Designing a minibinder against a bacterial histidine phosphatase family protein

A tryptophan on a surface loop was the most distinctive residue of this site, a broad aromatic ring among many charged side chains. The target was a bacterial histidine phosphatase family protein, possibly a single domain of it, and the binder was a 77-residue design with three helices. All structures and outcomes here were computed predictions, and none came from an experiment.

Target sequence: MSAARRAKTLYLFRHAKSSWDDPSLSDFDRPLNKRGEKAAPLMGKVMRARDVCPSVVLCSPSKRTRQTARMALKKAGLDEAEIVFEKGLYLATTGGLIDIIKNVDELLNSAMLIGHNPGLSELVYLLTGVEEAFPTAALACIRLNIAHWKDVKTGCGKMEWIVRPREIVR

Starting binder sequence: QRALSRAFRRALRRALERFFRRALRRIGSGPDAPARLRRAFRRFLERVLEYVPEEDAEDAEEHLEDLFAIQADQALQ

The two are predicted to dock like this:
Amino acid sequence: MSAARRAKTLYLFRHAKSSWDDPSLSDFDRPLNKRGEKAAPLMGKVMRARDVCPSVVLCSPSKRTRQTARMALKKAGLDEAEIVFEKGLYLATTGGLIDIIKNVDELLNSAMLIGHNPGLSELVYLLTGVEEAFPTAALACIRLNIAHWKDVKTGCGKMEWIVRPREIVR
Amino acid sequence: QRALSRAFRRALRRALERFFRRALRRIGSGPDAPARLRRAFRRFLERVLEYVPEEDAEDAEEHLEDLFAIQADQALQ
């Protein structure tokens, strides 16, 4: 029991680039644009190449986050039917994100949150102490040095890696 | 890739605050007000990005879009 316990793994995934073409749509309903539709499945390939397999995927229910999640998980070979839509992720503050992380099922060793900035980028800084650019479709893997999700706090994480779509040259 | 500086992010936020003060006086009310606000925001964004270095333009654009999304619902209530 007192052996060094494995940390929790947290993946943070920002929705891909969204469209402003129809100004009559609410923010909740804004879909991906063409660039976002290309980036989301590209990041799914990244998930596959890196063997990303989170125990749970929590996703903001907005149109742009739902589209991003479905396109990326499909390419990653992950079951998109298992996405848990969490209203609290929609435009969540950093504090709201922390609250969601604290409530992840303690039996799970990994989780992915799919959401929005600035909450996600601020959370990366809060957990790791490092300011990283977190553009649309960015995916980060953070190792949390905690035994229980409820113990998440400032400085408890280390960035294992971050990938941005423009870093994937084609 | 490095994030935008804190000073630069603060400058973008203040420019957006000025945009909201001016735009809300002009767009009026009614069912089309949200669409008019979003169109005005797109014009504002284009103007601001003319003064932003090319290497920062996409990050600045997305930062302003994020802040607008949060603030527009509050401003229209």
């Amino acid at each position: 029991m007192s052996a060094a316990r494995r940390a929790k793994t947290l993946y943070l995934f920002r929705h891909a680039k969204s469209s402003w073409d129809d100004p009559s749509l609410s923010d909740f309903d804004r879909p991906l644009n063409k660039r976002g539709e290309k980036a989301a499945p590209l990041m799914g390939k990244v998930m596959r190449a890196r063997d990303v397999c989170p125990s749970v995927v929590l996703c903001s229910p907005s149109k742009r986050t739902r589209q991003t999640a479905r396109m990326a998980l499909k390419k990653a070979g992950l079951d998109e039917a298992e996405i848990v839509f969490e209203k609290g992720l929609y435009l969540a503050t950093t504090g709201g994100l922390i609250d969601i992380i604290k409530n992840v099922d303690e039996l799970l060793n990994s989780a992915m949150l799919i959401g929005h900035n600035p909450g996600l980028s601020e959370l990366v800084y809060l957990l790791t102490g490092v300011e990283e650019a977190f553009p649309t479709a960015a995916l980060a893997c953070i190792r949390l040095n905690i035994a229980h999700w409820k113990d998440v706090k400032t400085g408890c994480g280390k960035m294992e890696w971050i990938v941005r779509p423009r870093e994937i040259v084609r | 890739q490095r994030a935008l500086s804190r000073a630069f992010r603060r400058a973008l936020r203040r420019a957006l605050e000025r945009f909201f003060r001016r735009a809300l006086r002009r767009i009026g009310s009614g069912p089309d007000a949200p669409a008019r606000l979003r169109r005005a925001f797109r014009r504002f964004l284009e103007r601001v990005l003319e003064y932003v270095p090319e290497e920062d333009a996409e990050d600045a654009e997305e930062h302003l879009e994020d802040l607008f999304a949060i603030q527009a619902d509050q401003a229209l209530q």

In the starting model, binder helix 3 laid a row of acidic residues against the target's Arg14, Lys17, Arg35 and Arg166. Helix 2 covered the target loop carrying Trp20 and Pro23, and the binder's N-terminal end lay near target residues Glu131 to Ala133. Every substitution was made in the binder, on the best design so far, called the current lead.

Trial 1. Alanine 35 to proline, arginine 38 to histidine, aspartate 59 to glutamate and aspartate 66 to phenylalanine were made together. Ala35 and Arg38 had rested on the target's Pro23, with Arg38 also hydrogen bonding to that loop's backbone. Asp59 and Asp66 had formed salt bridges with target Arg166 and Arg14, respectively. The variant was predicted to bind far worse, and the lead was unchanged. No reliable pose emerged. A proline in a helix and a lost charge pair were both plausible causes, but could not be separated.

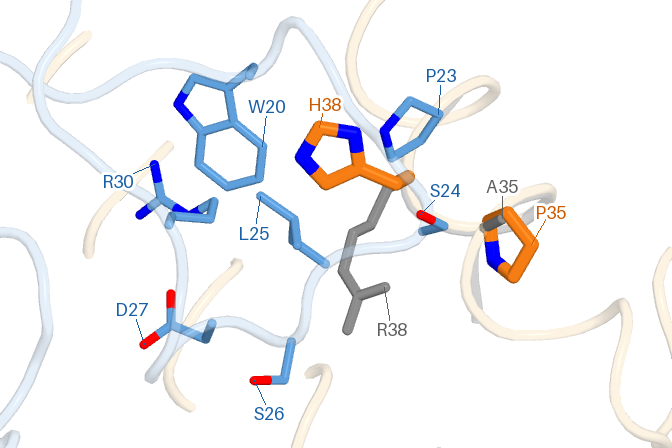
Arginine 38 to histidine and alanine 35 to proline, laid onto the earlier pose near target Pro23 and Leu25, with old side chains gray, new ones orange and target residues blue. Only one of the repeated predictions is pictured each time, with dashes for its possible hydrogen bonds; some don't hold up in repeat predictions, and the text doesn't count them.

Trial 2. This trial combined alanine 3 to histidine, glutamate 61 to aspartate, glutamate 65 to phenylalanine and isoleucine 70 to tyrosine. Ala3 had grazed target residues 131 to 133, both glutamates had paired with target Lys17, and Ile70 had sat against target Leu91 and Pro118. Glu65 had also hydrogen bonded to and leaned on the target's Trp20. Predicted affinity fell sharply, and the set was dropped. The binder could not be placed with confidence. Phenylalanine could supply neither the charge nor the hydrogen bond of Glu65, which may have contributed.

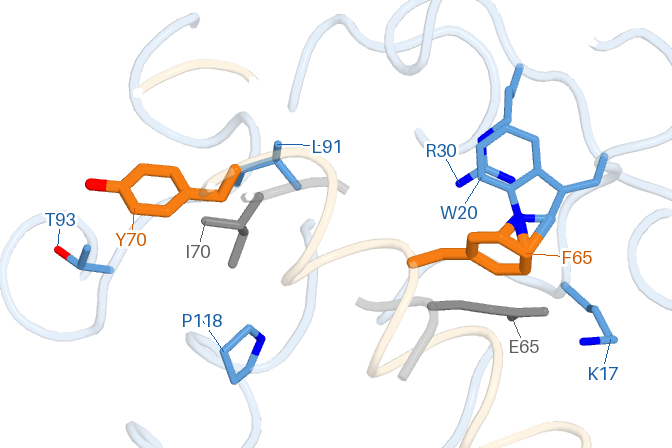
Glutamate 65 to phenylalanine and isoleucine 70 to tyrosine, with target Lys17, Trp20, Leu91 and Pro118.

Trial 3. Helix 3 received glutamate 58 to glutamine, glutamate 62 to asparagine, glutamate 65 to valine and isoleucine 70 to leucine. Glu58 had bridged the target's Arg35 and Arg166, while Glu62 had paired with its Arg14 and Lys17 and hydrogen bonded to its Thr136. Glu65 and Ile70 had the contacts just described. The combination was predicted to be severely damaging and was discarded. It gave no trustworthy complex, probably because so much negative charge was removed opposite a basic surface.

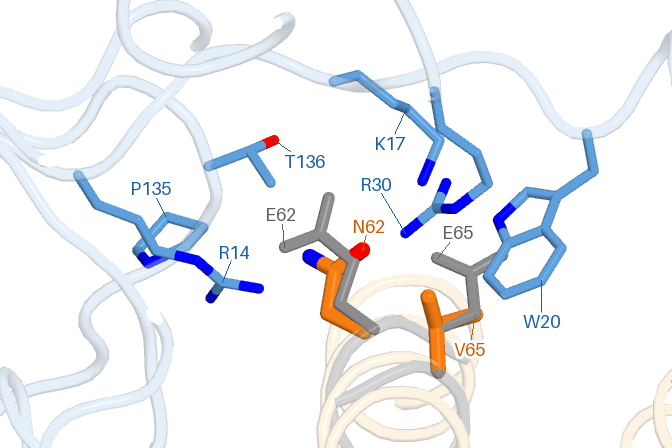
Glutamate 62 to asparagine and glutamate 65 to valine, laid onto the earlier pose beside target Arg14, Lys17, Trp20 and Thr136.

Trial 4. Arginine 42 to isoleucine changed a helix 2 residue that lay against the target's Trp20. It was predicted to be tolerated, with no gain to carry forward. Isoleucine covered the same ring, binder Arg38 joined it there, and binder Ala35 slipped off target Pro23. This suggested that the arginine's hydrocarbon stem mattered more here than its charge.

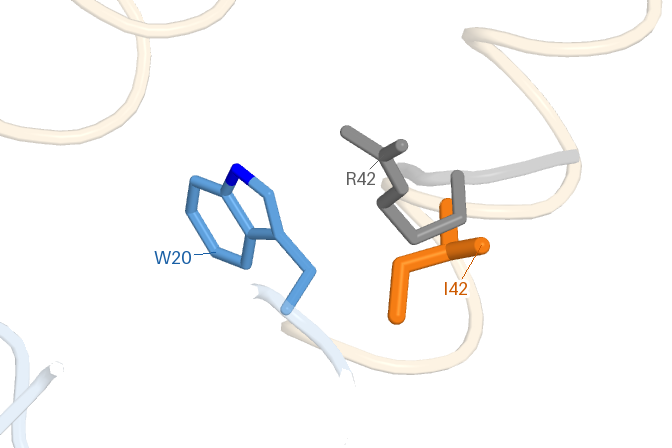
Arginine 42 to isoleucine beside target Trp20.

Trial 5. Glutamine 1 to asparagine came with glutamate 61 to glutamine, glutamate 62 to methionine and aspartate 73 to serine. Gln1 had hydrogen bonded to the target's Ala133 backbone and Arg166, the glutamates had made their salt bridges, and Asp73 had only brushed target Tyr90. This design was predicted to bind much worse and was set aside. Its placement was uncertain. Losing the polar network around Glu62 was a reasonable suspect, though that substitution was not isolated.

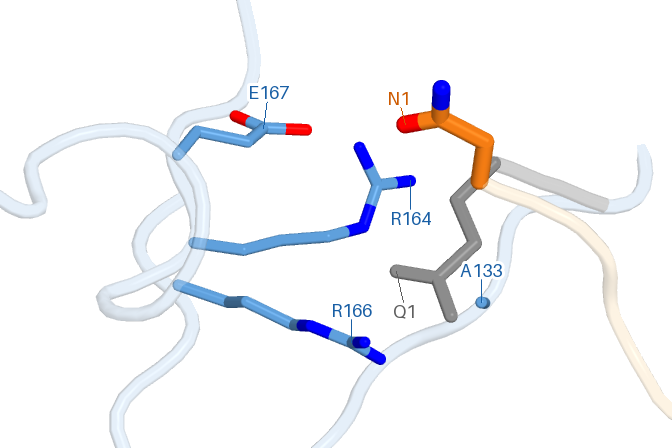
Glutamine 1 to asparagine near target Ala133, Arg164 and Arg166.

Trial 6. Glutamate 58 to aspartate shortened the side chain that paired with the target's Arg35 and Arg166. Predicted affinity fell, so the glutamate stayed. Asp58 made no salt bridge and only just reached Arg166. Since the charge was unchanged, the likely problem was reach: one methylene group less left the carboxylate too far from the arginines.

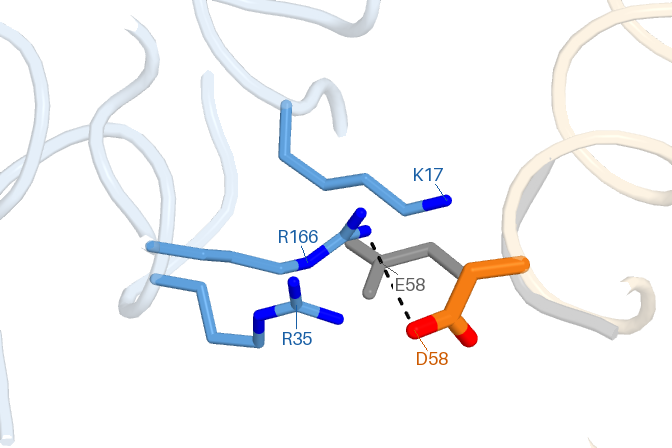
Glutamate 58 to aspartate, with target Lys17, Arg35 and Arg166.

Trial 7. Alanine 3 to isoleucine enlarged a loop residue that had lightly touched the target's Glu131, Glu132 and Ala133. The variant was predicted to bind far worse and was not kept. Ile3 nestled against that same stretch, so the contacts did not explain the loss. Branching next to the backbone may have suited this loop poorly.

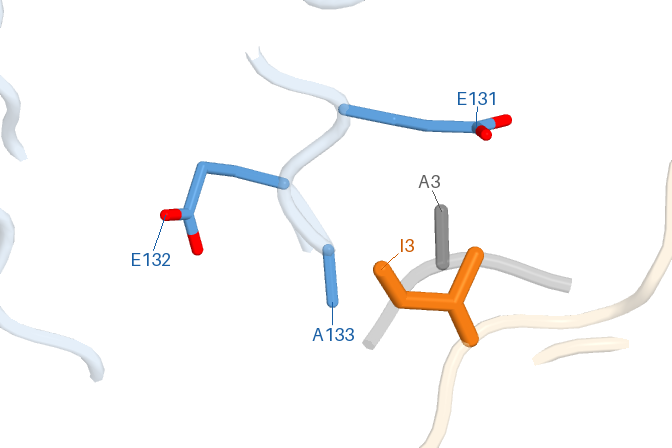
Alanine 3 to isoleucine against target Glu131, Glu132 and Ala133.

Trial 8. The substitutions were arginine 6 to methionine, arginine 42 to lysine, glutamate 58 to lysine and aspartate 66 to tyrosine. Arg6 had skimmed target Glu131, and Arg42 had covered target Trp20. Glu58 had paired with the target's Arg35 and Arg166, and Asp66 with its Arg14, while also touching its Asn117. Predicted affinity dropped steeply, leaving the lead as it was. No dependable pose was found. A lysine facing arginines and a bulky ring replacing a salt bridge could each have been costly.

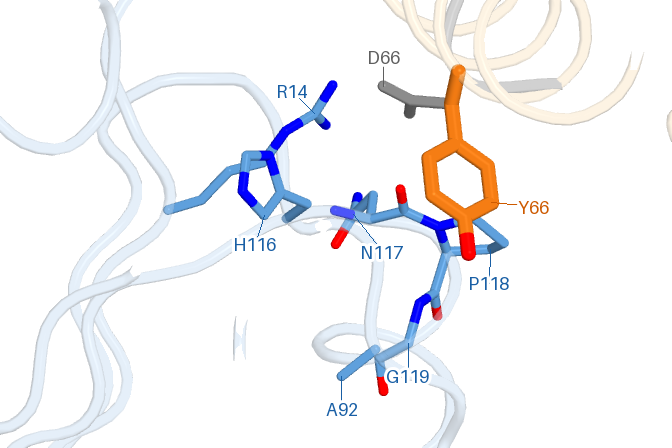
Aspartate 66 to tyrosine, laid onto the earlier pose near target Arg14, His116, Asn117 and Pro118.

Trial 9. Alanine 69 to serine added a hydroxyl to a helix 3 residue in faint contact with the target's Asp27 and Leu91. The substitution was predicted to be advantageous, and this design became the current lead. Ser69 hydrogen bonded to target Asp27 and Arg30. A hydroxyl can both donate and accept hydrogen bonds while adding little bulk, which probably suited this spot beside an acid and a base.

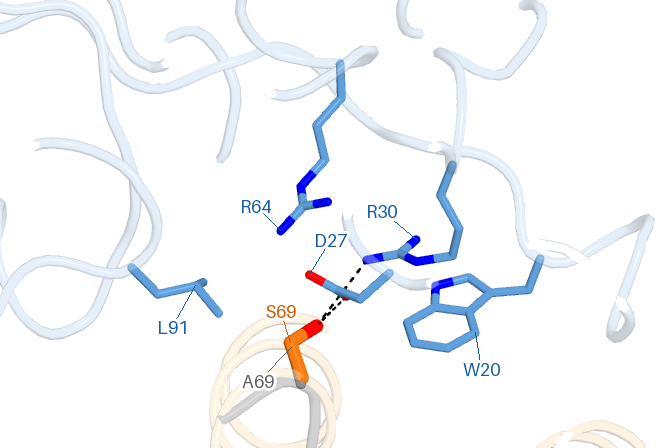
Alanine 69 to serine, with target Asp27, Arg30 and Leu91.

Trial 10. Phenylalanine 8 to leucine altered a helix 1 residue with no lasting target contact. Predicted affinity held about level, and the lead was retained. Leu8 also stayed clear of the target. Elsewhere, binder Arg38 gained contact with target Ser26, while binder Ala3 and Arg6 lost their contacts with target Glu131 and Tyr125. These shifts apparently mattered little overall.

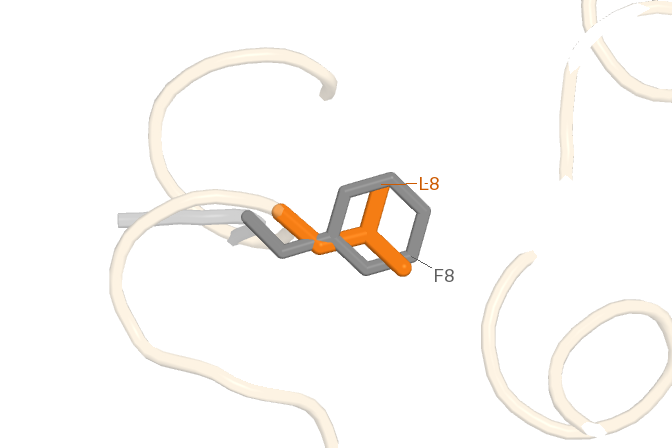
Phenylalanine 8 to leucine, with no target residue close enough to be drawn.

Trial 11. Arginine 39 to valine replaced a side chain resting on the target's Pro23. The variant was predicted to bind about as well and was not adopted. Valine touched the same proline, so a modest nonpolar surface seemed to be enough there.

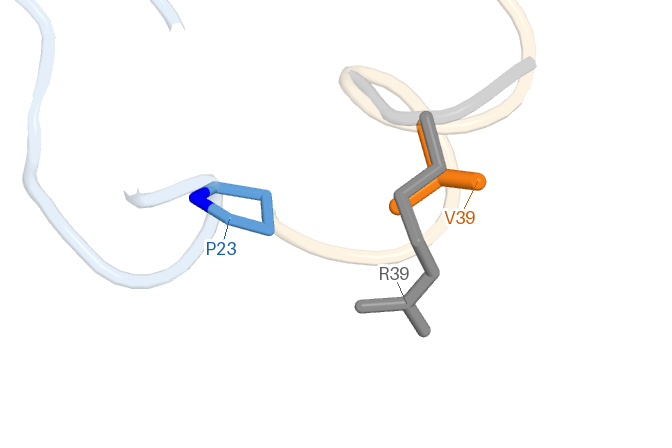
Arginine 39 to valine beside target Pro23.

Trial 12. Serine 69 to asparagine put an amide in place of the hydroxyl bonded to the target's Asp27 and Arg30. It was predicted to be highly damaging, and serine remained. The prediction did not settle on a credible pose. Asparagine can also hydrogen bond, so its greater size or different geometry was the likelier obstacle.

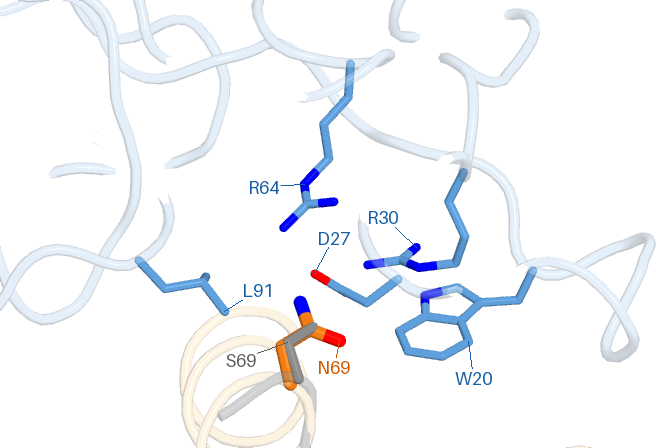
Serine 69 to asparagine among target Trp20, Asp27, Arg30 and Leu91.

Trial 13. Glutamate 61 to glutamine neutralized a residue paired with the target's Lys17. Predicted affinity was essentially unchanged, and the lead stood. Gln61 made no persistent contact, and binder Ala3 lost touch with target Glu131. The salt bridge appeared dispensable, perhaps because binder Glu62 and Glu65 also served Lys17. This pointed to the other substitutions as the trouble in trial 5.

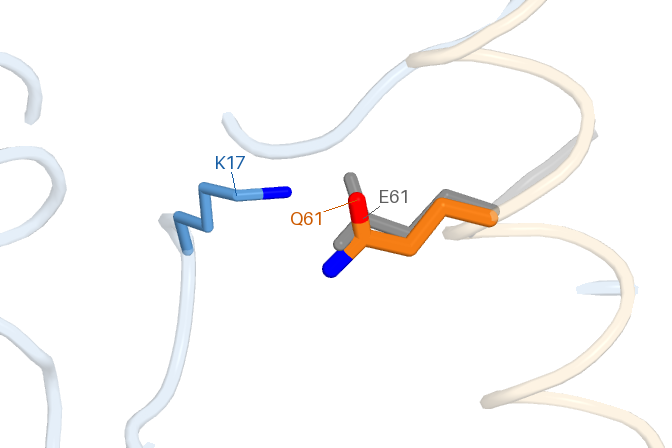
Glutamate 61 to glutamine near target Lys17.

Trial 14. Alanine 3 to phenylalanine introduced a ring where the current lead touched the target's Glu131. This variant was predicted to bind worse and was dropped. Phe3 spread across target residues 131 to 133, while binder Gln1 lost its backbone hydrogen bond to target Ala133. The ring may have displaced the binder's N-terminus. As with isoleucine, more contact did not mean better predicted binding.

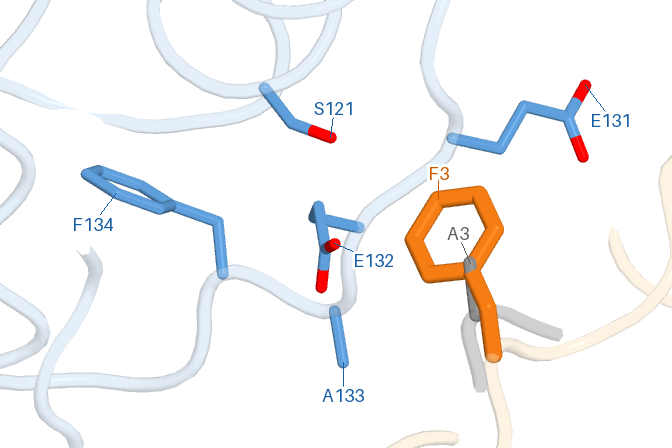
Alanine 3 to phenylalanine, with target Ser121 and Glu131 to Phe134.

Trial 15. Serine 69 to threonine added a methyl group to the residue hydrogen bonded to the target's Asp27 and Arg30. The substitution was predicted to be tolerated, but did not displace the lead. Thr69 pressed against target Asp27 and Leu91 without those hydrogen bonds. Binder Glu58 also lost its salt bridge to target Arg166, and binder Ile70 its contact with target Pro118. The new packing may have compensated, which suggested that serine's hydrogen bonds were not the only way to fill this spot.

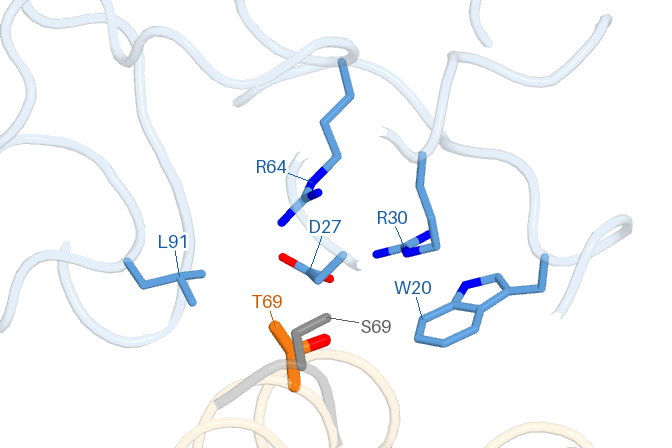
Serine 69 to threonine, with target Asp27, Arg30 and Leu91.

Trial 16. Alanine 3 to leucine, leucine 45 to arginine, aspartate 59 to glycine and aspartate 73 to asparagine were combined. Ala3 had touched the target's Glu131 and Asp59 had paired with its Arg166, while Leu45 and Asp73 had no consistent contact in the current lead. Predicted affinity rose, and the whole set was carried forward. Leu3 lay against target Glu131 and Ala133, Arg45 grazed target Trp20, Asn73 settled on target Leu91, and Gly59 made no stable contact. Binder Arg42 gained a hydrogen bond to the backbone of Trp20, and binder Arg38 reached target Ser26. Binder Gln1 moved onto target Pro135, losing its backbone bond to Ala133, and binder Arg6 lost its bond to target Tyr125. The added contacts may have outweighed the losses, but no single substitution could be credited.

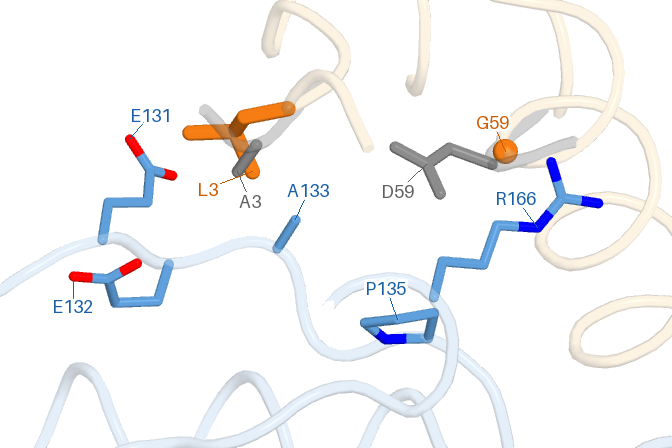
Alanine 3 to leucine and aspartate 59 to glycine, with target Glu131, Ala133, Pro135 and Arg166.

Trial 17. Alanine 35 to glutamate lengthened a helix 2 residue that only skimmed the target's Pro23 and Ser24. The design was predicted to bind about the same, so alanine was kept. Glu35 made fuller contact with both residues but formed no salt bridge or hydrogen bond, which may explain why it added nothing.

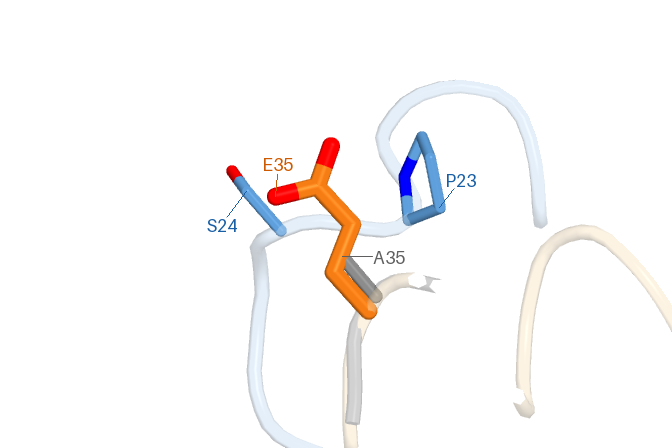
Alanine 35 to glutamate beside target Pro23 and Ser24.

The best design overall came from trial 16, with Leu3, Arg45, Gly59, Ser69 and Asn73 differing from the start. It was predicted to bind better than the starting design, and its interface was modelled with confidence.

Final binder sequence: QRLLSRAFRRALRRALERFFRRALRRIGSGPDAPARLRRAFRRFRERVLEYVPEEDAEGAEEHLEDLFSIQANQALQ

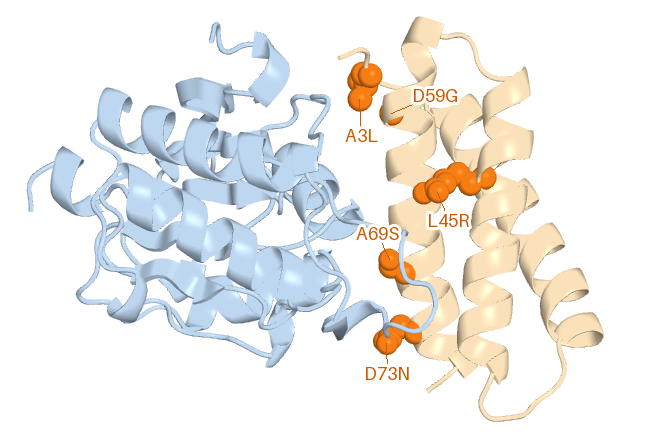
The whole final complex, with the target pale blue, the binder pale orange and side chains that differ from the start as orange spheres.

For this target, the predictions favored an acidic face on binder helix 3. Position 58 needed the reach of glutamate toward target Arg35 and Arg166. Binder Glu62, Glu65 and Asp66 engaged the target's Arg14, Lys17 and Trp20, and every variant replacing one of them fared far worse, although none was changed alone. The charges at binder positions 59 and 61 appeared expendable.

At binder position 69, facing target Asp27 and Arg30, the predictions favored a small side chain, either serine or threonine. Around target Trp20 and Pro23, binder positions 39 and 42 accepted aliphatic residues as well as arginine, while Arg38 supplied hydrogen bonds to the target backbone and Phe41 and Phe68 lay against the tryptophan. Binder Ile70 and Asn73 covered target Pro118 and Leu91. The predictions argued against shortening Glu58, stripping several acids from helix 3, asparagine at position 69, and isoleucine or phenylalanine at position 3, where leucine was seen to work only alongside other substitutions.